The target is a terminase large subunit domain-containing protein from Hafnia.

Target sequence, possibly a single domain: MTQTAQNKKYAAELDQLLPHFFPHQLNWHKAKKHKTRHITASRQIGCDYYFAFEALQNAIATGEDQIFLGGTIAQAQIASPYIFGFVYKAQLEGLLEGFNITRHHPQHLVLPNGAKISFLSPKCRLSSFHGNVYVPNYAWSDNPRNMIAAASSLSMYKGNSRTFYTSVSDQKGAYEAYQRILAHRDVWTDKVDLYQAQNGDSGMLSALSIEEIKHSFTPDQFNMLMMCQWPQESAE

Starting nanobody, numbered sequentially: EVQLVESGGGQVETGGSLRLSCQASGSILSFDIMAWFRQRPGKEREFVATILIESGITTYGSSVKGRFTISRDNAKSTVYLQMNSLKPEDTAVYYCYALVYLEESWGQGTQVTVSS

The predicted pose of the binder on its target:
């Protein structure tokens, strides 16, 4: 089997994991053709888990590099154990036989087809990177505007995409950055609060789990972090 | 809207060098990105090089890495593309690009022709 034929086989095999995702995650999967996406999401509804899967599947299917861009390298690296977890899960089901990921460097994973999945921050040397960019929690960085600029720079090829996903933040500049991304004429957007994620048929977001989450936060924090409510908008 | 004016295009032999300039209508200090794109005959417009204005960090397309250098002069509100070791496949219309908080601006383009 040629390398290209094997890559197509592996990518198709990962589709067999799709029934394990919640409806909101599958909605994001259907939207992956868009160059610019923005998701406002509750915490604890599986953003990092899902986008790690998408990046892995895209890297396998296309050979294109994928980049997780965090406010820090550590924030970007949150996706790494999920990527290994998907490979392990697939192999337990008899899929991805012979597929291996090499951790060449703490900031890079290298796939058998040569694609790299990189974990960067805006402070990294970016001159040799380009690809499909995932920007977790940009609204919690110390410079959300710079996160947008760096992501745009890394995804300049026409076929490359950029996806911004974040819980709502009261950090300086976060709301302005959110408004600017949503005002972009070609952006695909979604907003998923904690209860909307629960209605996706998962017992894991049961009322008991939600009550424990509410107990962990003040009402204002809960509204921001779990209900996607910008403090600036509630004062209207 | 930002206006961008390219200059420095022309004809050059294989192995030669050329420097493109792009002057912005106002200060570039508030810009997020300036960049160069090109459109080769029969091809779609493609990324060549970027510079993040605040940090000075640059990125390059794989086909030009090591041969082209993007730089800027903030005082002149100008971005440059130094093109060395030119090849016939570098023949294209080169476009200046600016990004200011997700608002894109494009120059009119300048022709670069690399002869055998």
């Amino acid at each position: 089997m040629t390398q290209t034929a094997q890559n197509k086989k592996y990518a198709a095999e990962l589709d067999q994991l799709l029934p394990h995702f919640f409806p909101h995650q599958l909605n994001w999967h259907k939207a992956k053709k868009h160059k610019t996406r923005h998701i406002t999401a509750s915490r604890q509804i599986g953003c990092d888990y899902y986008f790690a899967f998408e990046a892995l599947q895209n890297a396998i299917a296309t050979g294109e590099d994928q980049i997780f861009l965090g406010g820090t390298i550590a924030q970007a690296q949150i996706a790494s154990p999920y990527i290994f977890g998907f490979v392990y899960k697939a192999q337990l089901e008899g899929l991805l036989e012979g597929f291996n990921i090499t951790r060449h460097h703490p900031q890079h994973l290298v796939l058998p087809n040569g694609a790299k999945i990189s974990f960067l921050s805006p402070k990294c040397r970016l001159s040799s990177f380009h690809g499909n960019v995932y920007v977790p929690n940009y609204a919690w960085s110390d410079n959300p505007r710079n996160m947008i600029a760096a992501a745009s720079s890394l995804s300049m090829y026409k076929g490359n995409s950029r996806t911004f996903y974040t819980s709502v933040s009261d950090q300086k500049g976060a709301y302005e950055a959110y408004q600017r991304i949503l005002a972009h004429r070609d952006v695909w957007t979604d907003k998923v609060d904690l209860y909307q994620a629960q209605n996706g048929d998962s017992g894991m977001l049961s009322a008991l789990s939600i009550e424990e989450i509410k107990h962990s936060f003040t009402p204002d924090q809960f509204n921001m972090l779990m209900m996607c409510q910008w403090p600036q908008e509630s004062a209207e | 809207e930002v206006q961008l004016v390219e200059s420095g295009g022309g004809q050059v032999e294989t192995g030669g060098s050329l420097r493109l300039s792009c002057q912005a209508s106002g200060s570039i200090l508030s810009f997020d990105i300036m960049a160069w794109f090109r459109q080769r005959p029969g091809k779609e417009r493609e990324f060549v090089a970027t510079i993040l204005i605040e940090s000075g960090i640059t990125t390059y397309g794989s086909s030009v890495k090591g041969r082209f250098t993007i730089s800027r002069d903030n005082a002149k509100s100008t971005v440059y593309l130094q093109m060395n070791s030119l090849k016939p496949e570098d023949t294209a219309v080169y476009y200046c690009y600016a990004l200011v908080y997700l608002e894109e601006s494009w120059g009119q383009g300048t022709q670069v022709t690399v002869s055998s």

All structures and binding effects here are computed estimates that still need confirming by experiment.

## Variant 1: L102→S

We begin in the binder's CDR3 loop with L102→S, and the predicted effect is negative. Leucine rests against the target's I148, I181 and H184. Serine yields no reliable model of the complex, so we can only infer that this largely hydrophobic patch misses its nonpolar partner.

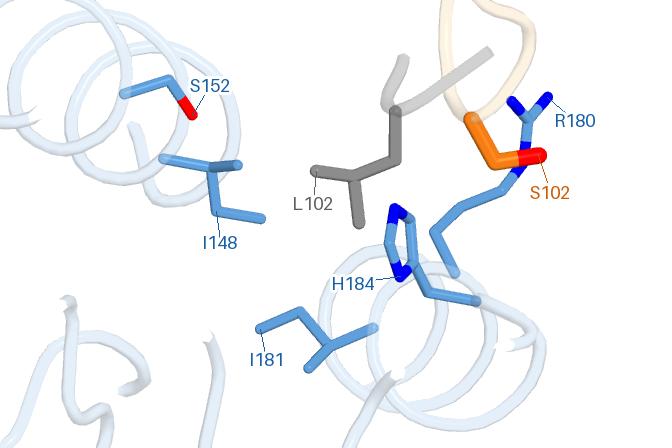
L102→S laid onto the parent's pose near target I148, I181 and H184, with the old side chain gray, the new one orange and target residues blue. Throughout, dashed lines are the polar contacts of just the one model drawn; only those that persist from model to model count as bonds in the text.

## Variant 2: L52→I

In CDR2, L52→I ranks far better. Leucine touches target A149, A150 and S153, while isoleucine here keeps only S153. Elsewhere, binder Y101 gains contact with target I148 and a hydrogen bond to E176, so the different branching may let the whole binder settle more favorably. This becomes the parent sequence.

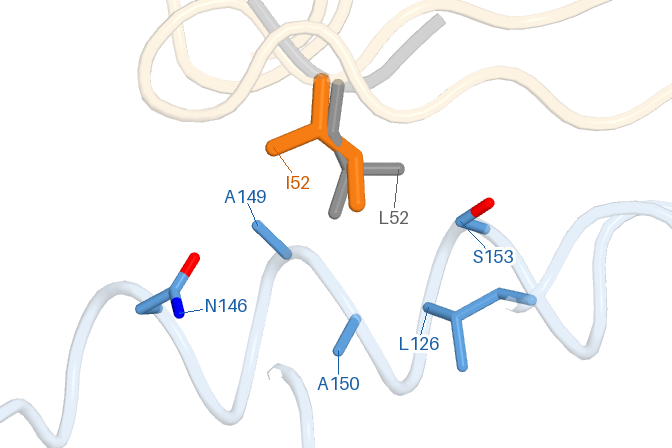
L52→I beside target A149, A150 and S153.

## Variant 3: S55→T

With S55→T, also in CDR2, predicted binding is essentially unchanged. Serine has no steady partner, and threonine only grazes target N146. Binder F47 and Y60 lose their contacts with target H130, at little apparent cost. We keep serine.

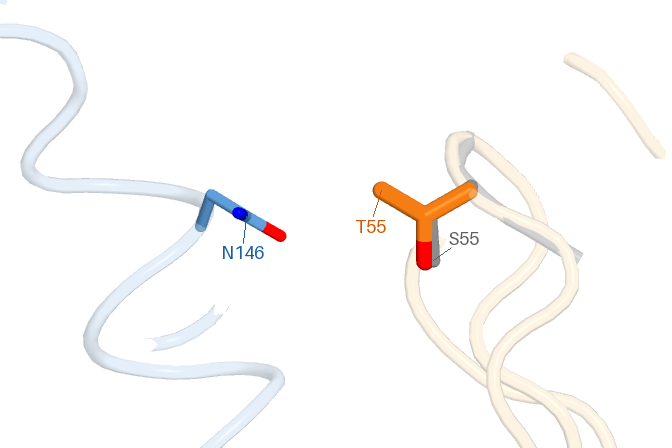
S55→T near target N146.

## Variant 4: L102→F

Back in CDR3, L102→F weakens predicted binding. The ring keeps leucine's partners and also reaches target T36, R162 and F164, but binder T59 and Y101 lose their hydrogen bonds to the target. Perhaps the bulk shifts the rest of the interface, so touching more residues need not help.

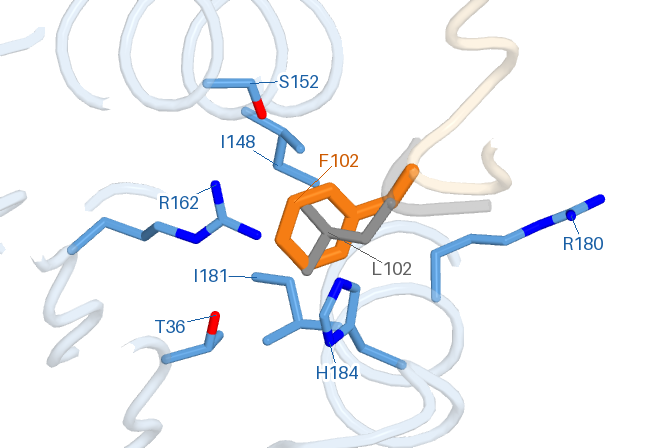
L102→F among target T36, I148, R162, I181 and H184.

## Variant 5: Y101→F

Next door, Y101→F removes a hydroxyl, and the modelled interface deteriorates sharply. The ring still lies against target R145, E176 and R180, but the hydrogen bond to E176 and the contact with I148 disappear. The hydroxyl plausibly helps seat the ring among these charged residues.

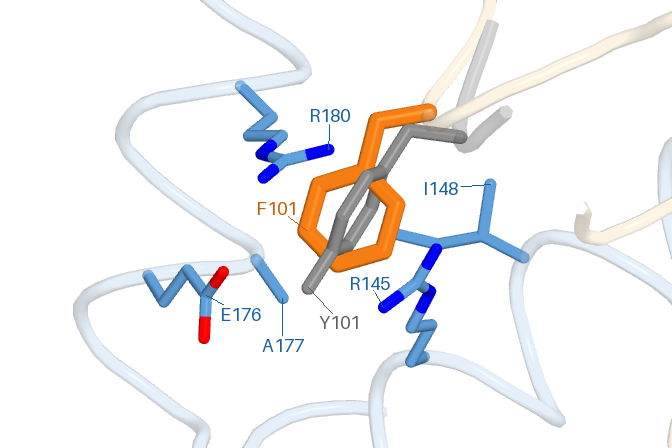
Y101→F with target R145, I148, E176 and R180.

## Variant 6: D32→W

Now to CDR1, where D32→W ranks far worse. Aspartate forms a salt bridge with target R145, which a bulky, neutral tryptophan cannot do. The variant has no dependable pose, so we cannot separate lost charge from crowding.

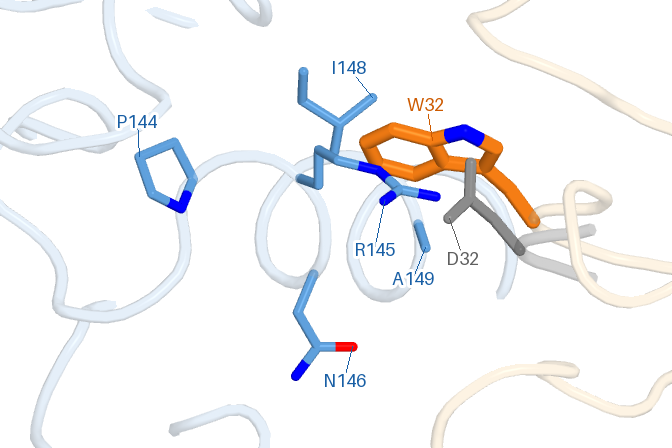
D32→W near target R145, N146 and A149.

## Variant 7: D32→S

D32→S puts a small polar residue at the same site, and predicted binding is greatly reduced. Again the pose is uncertain. Since small and large neutral replacements both suffer, the negative charge facing target R145 is probably what matters. Aspartate stays.

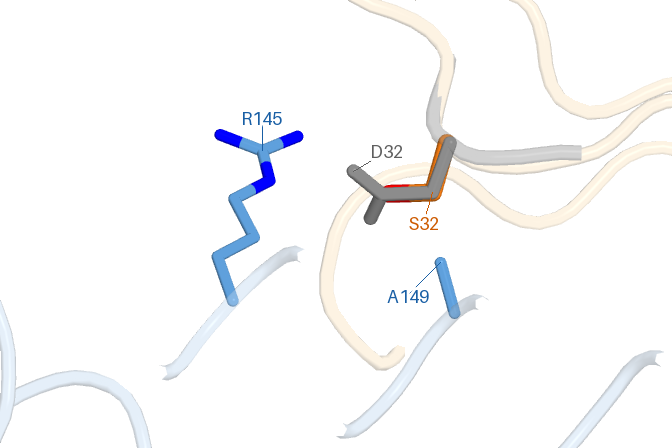
D32→S laid onto the parent's pose, beside target R145 and A149.

## Variant 8: T59→V

T59→V swaps a hydroxyl for a methyl in CDR2, and predicted binding is stronger. Threonine touches target L126 and S127 and hydrogen-bonds to S153; valine sits against L126 and S153. Binder F47 and Y60 also let go of target H130. A nonpolar fit beside L126 may outweigh these losses. Valine joins the parent sequence.

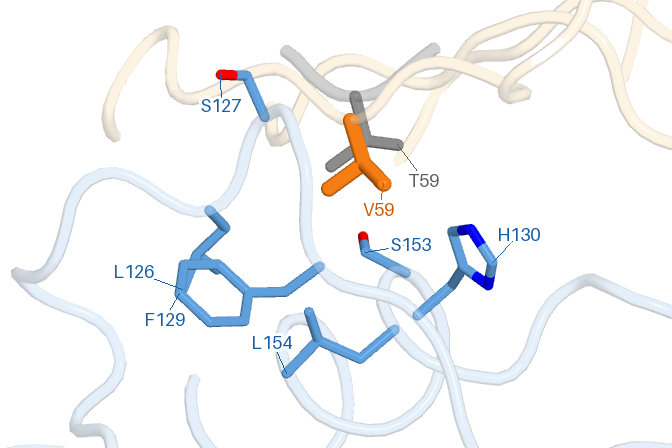
T59→V among target L126, S127, H130 and S153.

## Variant 9: Y101→G

Removing a CDR3 side chain with Y101→G has a strongly negative predicted effect. In the current parent sequence, tyrosine spans target R145, I148, E176, A177 and R180, whereas glycine scarcely reaches R180. Binder L102 also loses target I148, and binder E103 loses its salt bridge to R180, suggesting that the ring supports its neighbors.

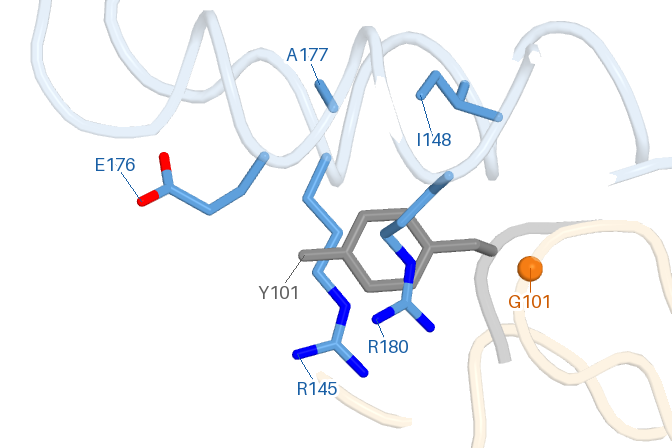
Y101→G with target R145, I148, E176, A177 and R180.

## Variant 10: L99→E

L99→E brings a charge into CDR3, and the modelled interface improves. Leucine only brushes target S152, while glutamate hydrogen-bonds to it. Elsewhere, binder E54 gains a hydrogen bond to target N143, and binder T50 loses contact with target M156. Giving the serine a polar partner likely helps, and we carry this edit forward.

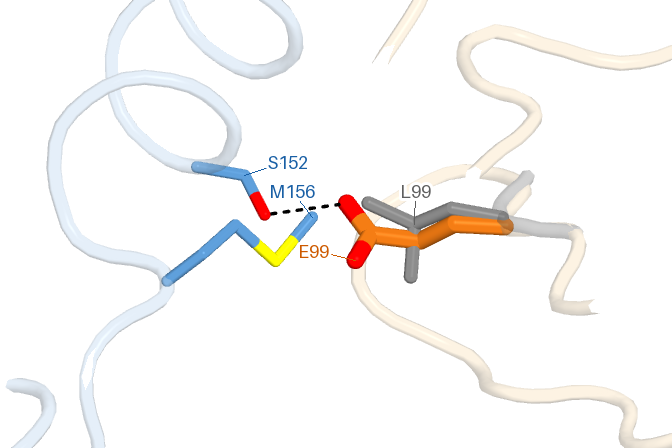
L99→E beside target S152 and M156.

## Variant 11: Y101→K

With Y101→K in CDR3, predicted binding is much weaker. Of tyrosine's partners, lysine retains only target R180, and a new salt bridge from binder D32 to R180 does not compensate. A flexible, positive chain is probably a poor substitute for a ring near target arginines.

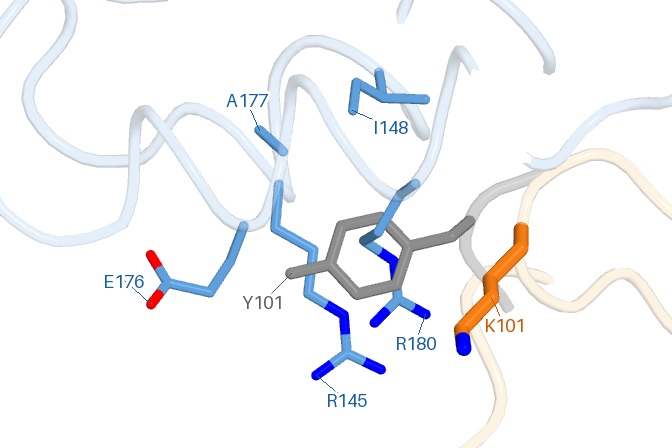
Y101→K near target R145, E176 and R180.

## Variant 12: Y101→E

What about the opposite charge? Y101→E also ranks far worse. Glutamate does form a salt bridge with target R180, but gives up R145, I148, E176 and A177. Matching a charge apparently cannot replace tyrosine's broad coverage, and the parent sequence stands.

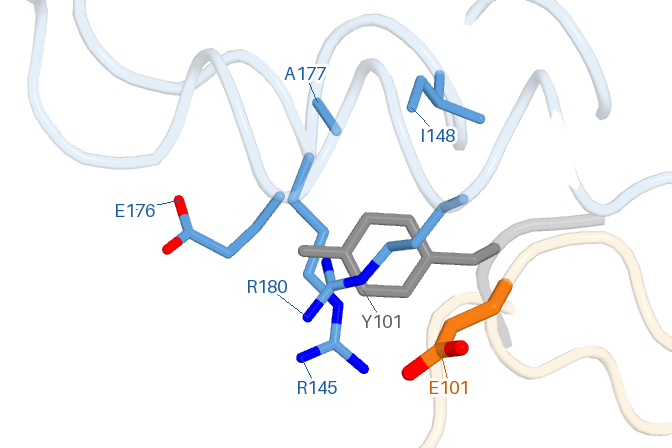
Y101→E with target R145, I148, E176, A177 and R180.

## Variant 13: T50→N

In CDR2, T50→N leaves predicted binding about the same. Threonine simply leans on target S153. Asparagine hydrogen-bonds to its backbone and side chain and reaches target M156, while binder V59 loses contact with S153. The new bonds may only repay that loss and the cost of shedding water. We keep threonine.

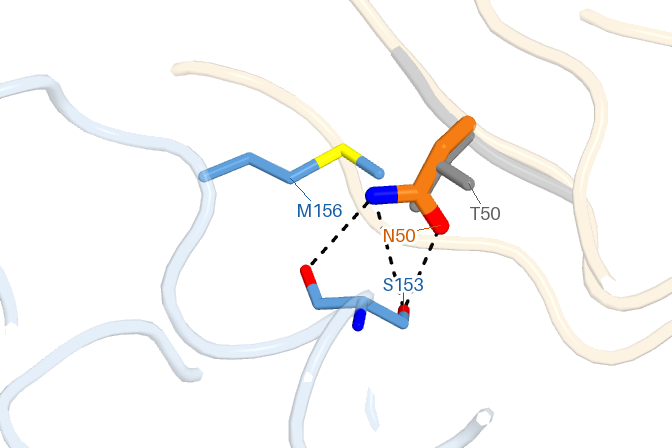
T50→N beside target S153 and M156.

## Variant 14: I52→W

Enlarge a CDR2 side chain with I52→W, and the modelled interface deteriorates badly. Isoleucine now contacts target A149, A150 and S153. Tryptophan drops A149, adds P122 and L126, and hydrogen-bonds to S153. However, binder E54 loses target N143, and binder I57 loses target K123 and L126, as though the ring displaces its own loop.

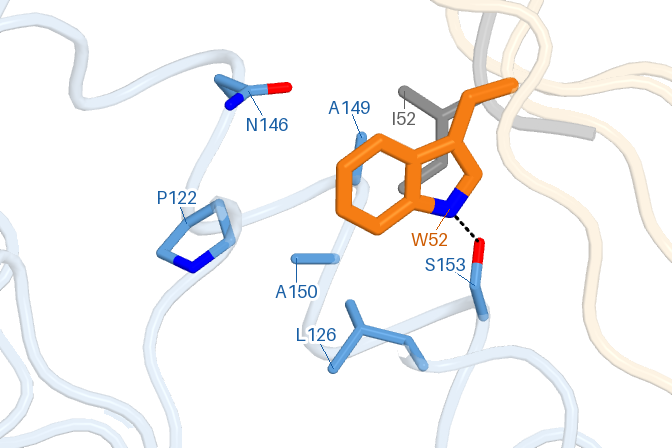
I52→W among target P122, L126, A149, A150 and S153.

## Variant 15: V100→I

For V100→I in CDR3, the predicted effect is neutral. Both side chains only skim target R145 and R180, so the extra carbon seems to find nothing useful to cover. Valine remains.

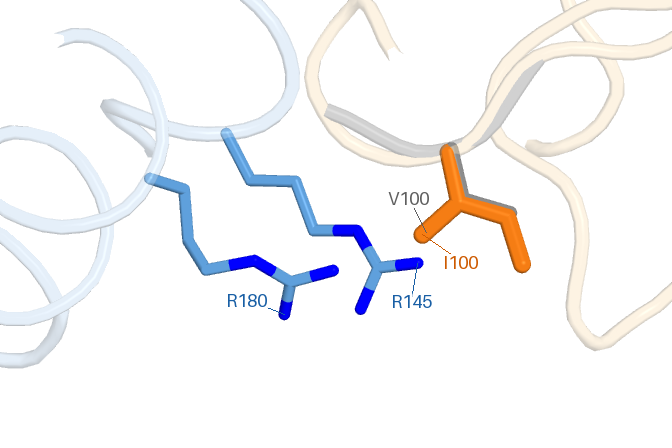
V100→I near target R145 and R180.

## Variant 16: L102→S

L102→S returns in CDR3, now on the updated parent sequence, and ranks far worse. Serine hydrogen-bonds to the backbone of target R180 and touches A183 and H184, but abandons I148 and I181. Binder D32 and Y101 also lose packing against target R145. New polar contacts seem unable to replace leucine's hydrophobic fit.

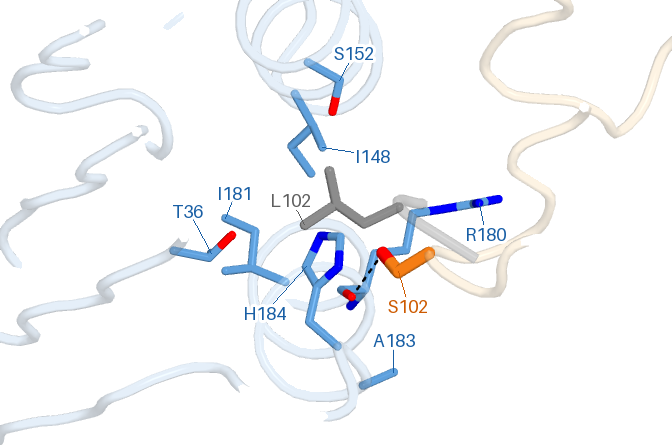
L102→S among target I148, R180, I181, A183 and H184.

## The resulting design

The best design overall combines L52→I, T59→V and L99→E. It ranks far better than the start, and its interface is modelled with confidence.

Final sequence: EVQLVESGGGQVETGGSLRLSCQASGSILSFDIMAWFRQRPGKEREFVATIIIESGITVYGSSVKGRFTISRDNAKSTVYLQMNSLKPEDTAVYYCYAEVYLEESWGQGTQVTVSS

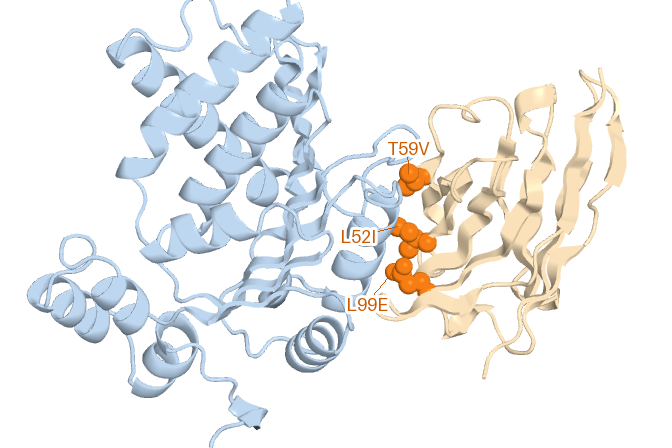
The final complex, with the target pale blue, the binder pale orange and the side chains changed from the start as orange spheres.

So what does this target want from a binder? The predictions favor keeping a negative charge at binder position 32, facing target R145; tyrosine at 101, spread between target R145 and R180; and a medium-sized hydrophobe, leucine, at 102 against target I148 and I181.

They also favor compact, beta-branched nonpolar residues at binder positions 52 and 59, around target S153, and glutamate at 99 as a hydrogen-bond partner for target S152. The modest edits tried at binder positions 50, 55 and 100 make little difference. Framework contacts with target M156, Y157 and K158 appear in both the starting and final models, but their importance is untested.

The predictions argue against neutralizing binder D32, replacing Y101, shrinking L102 to serine, or putting bulky aromatics at 52 or 102. Judge each new contact together with what the rest of the interface gives up for it.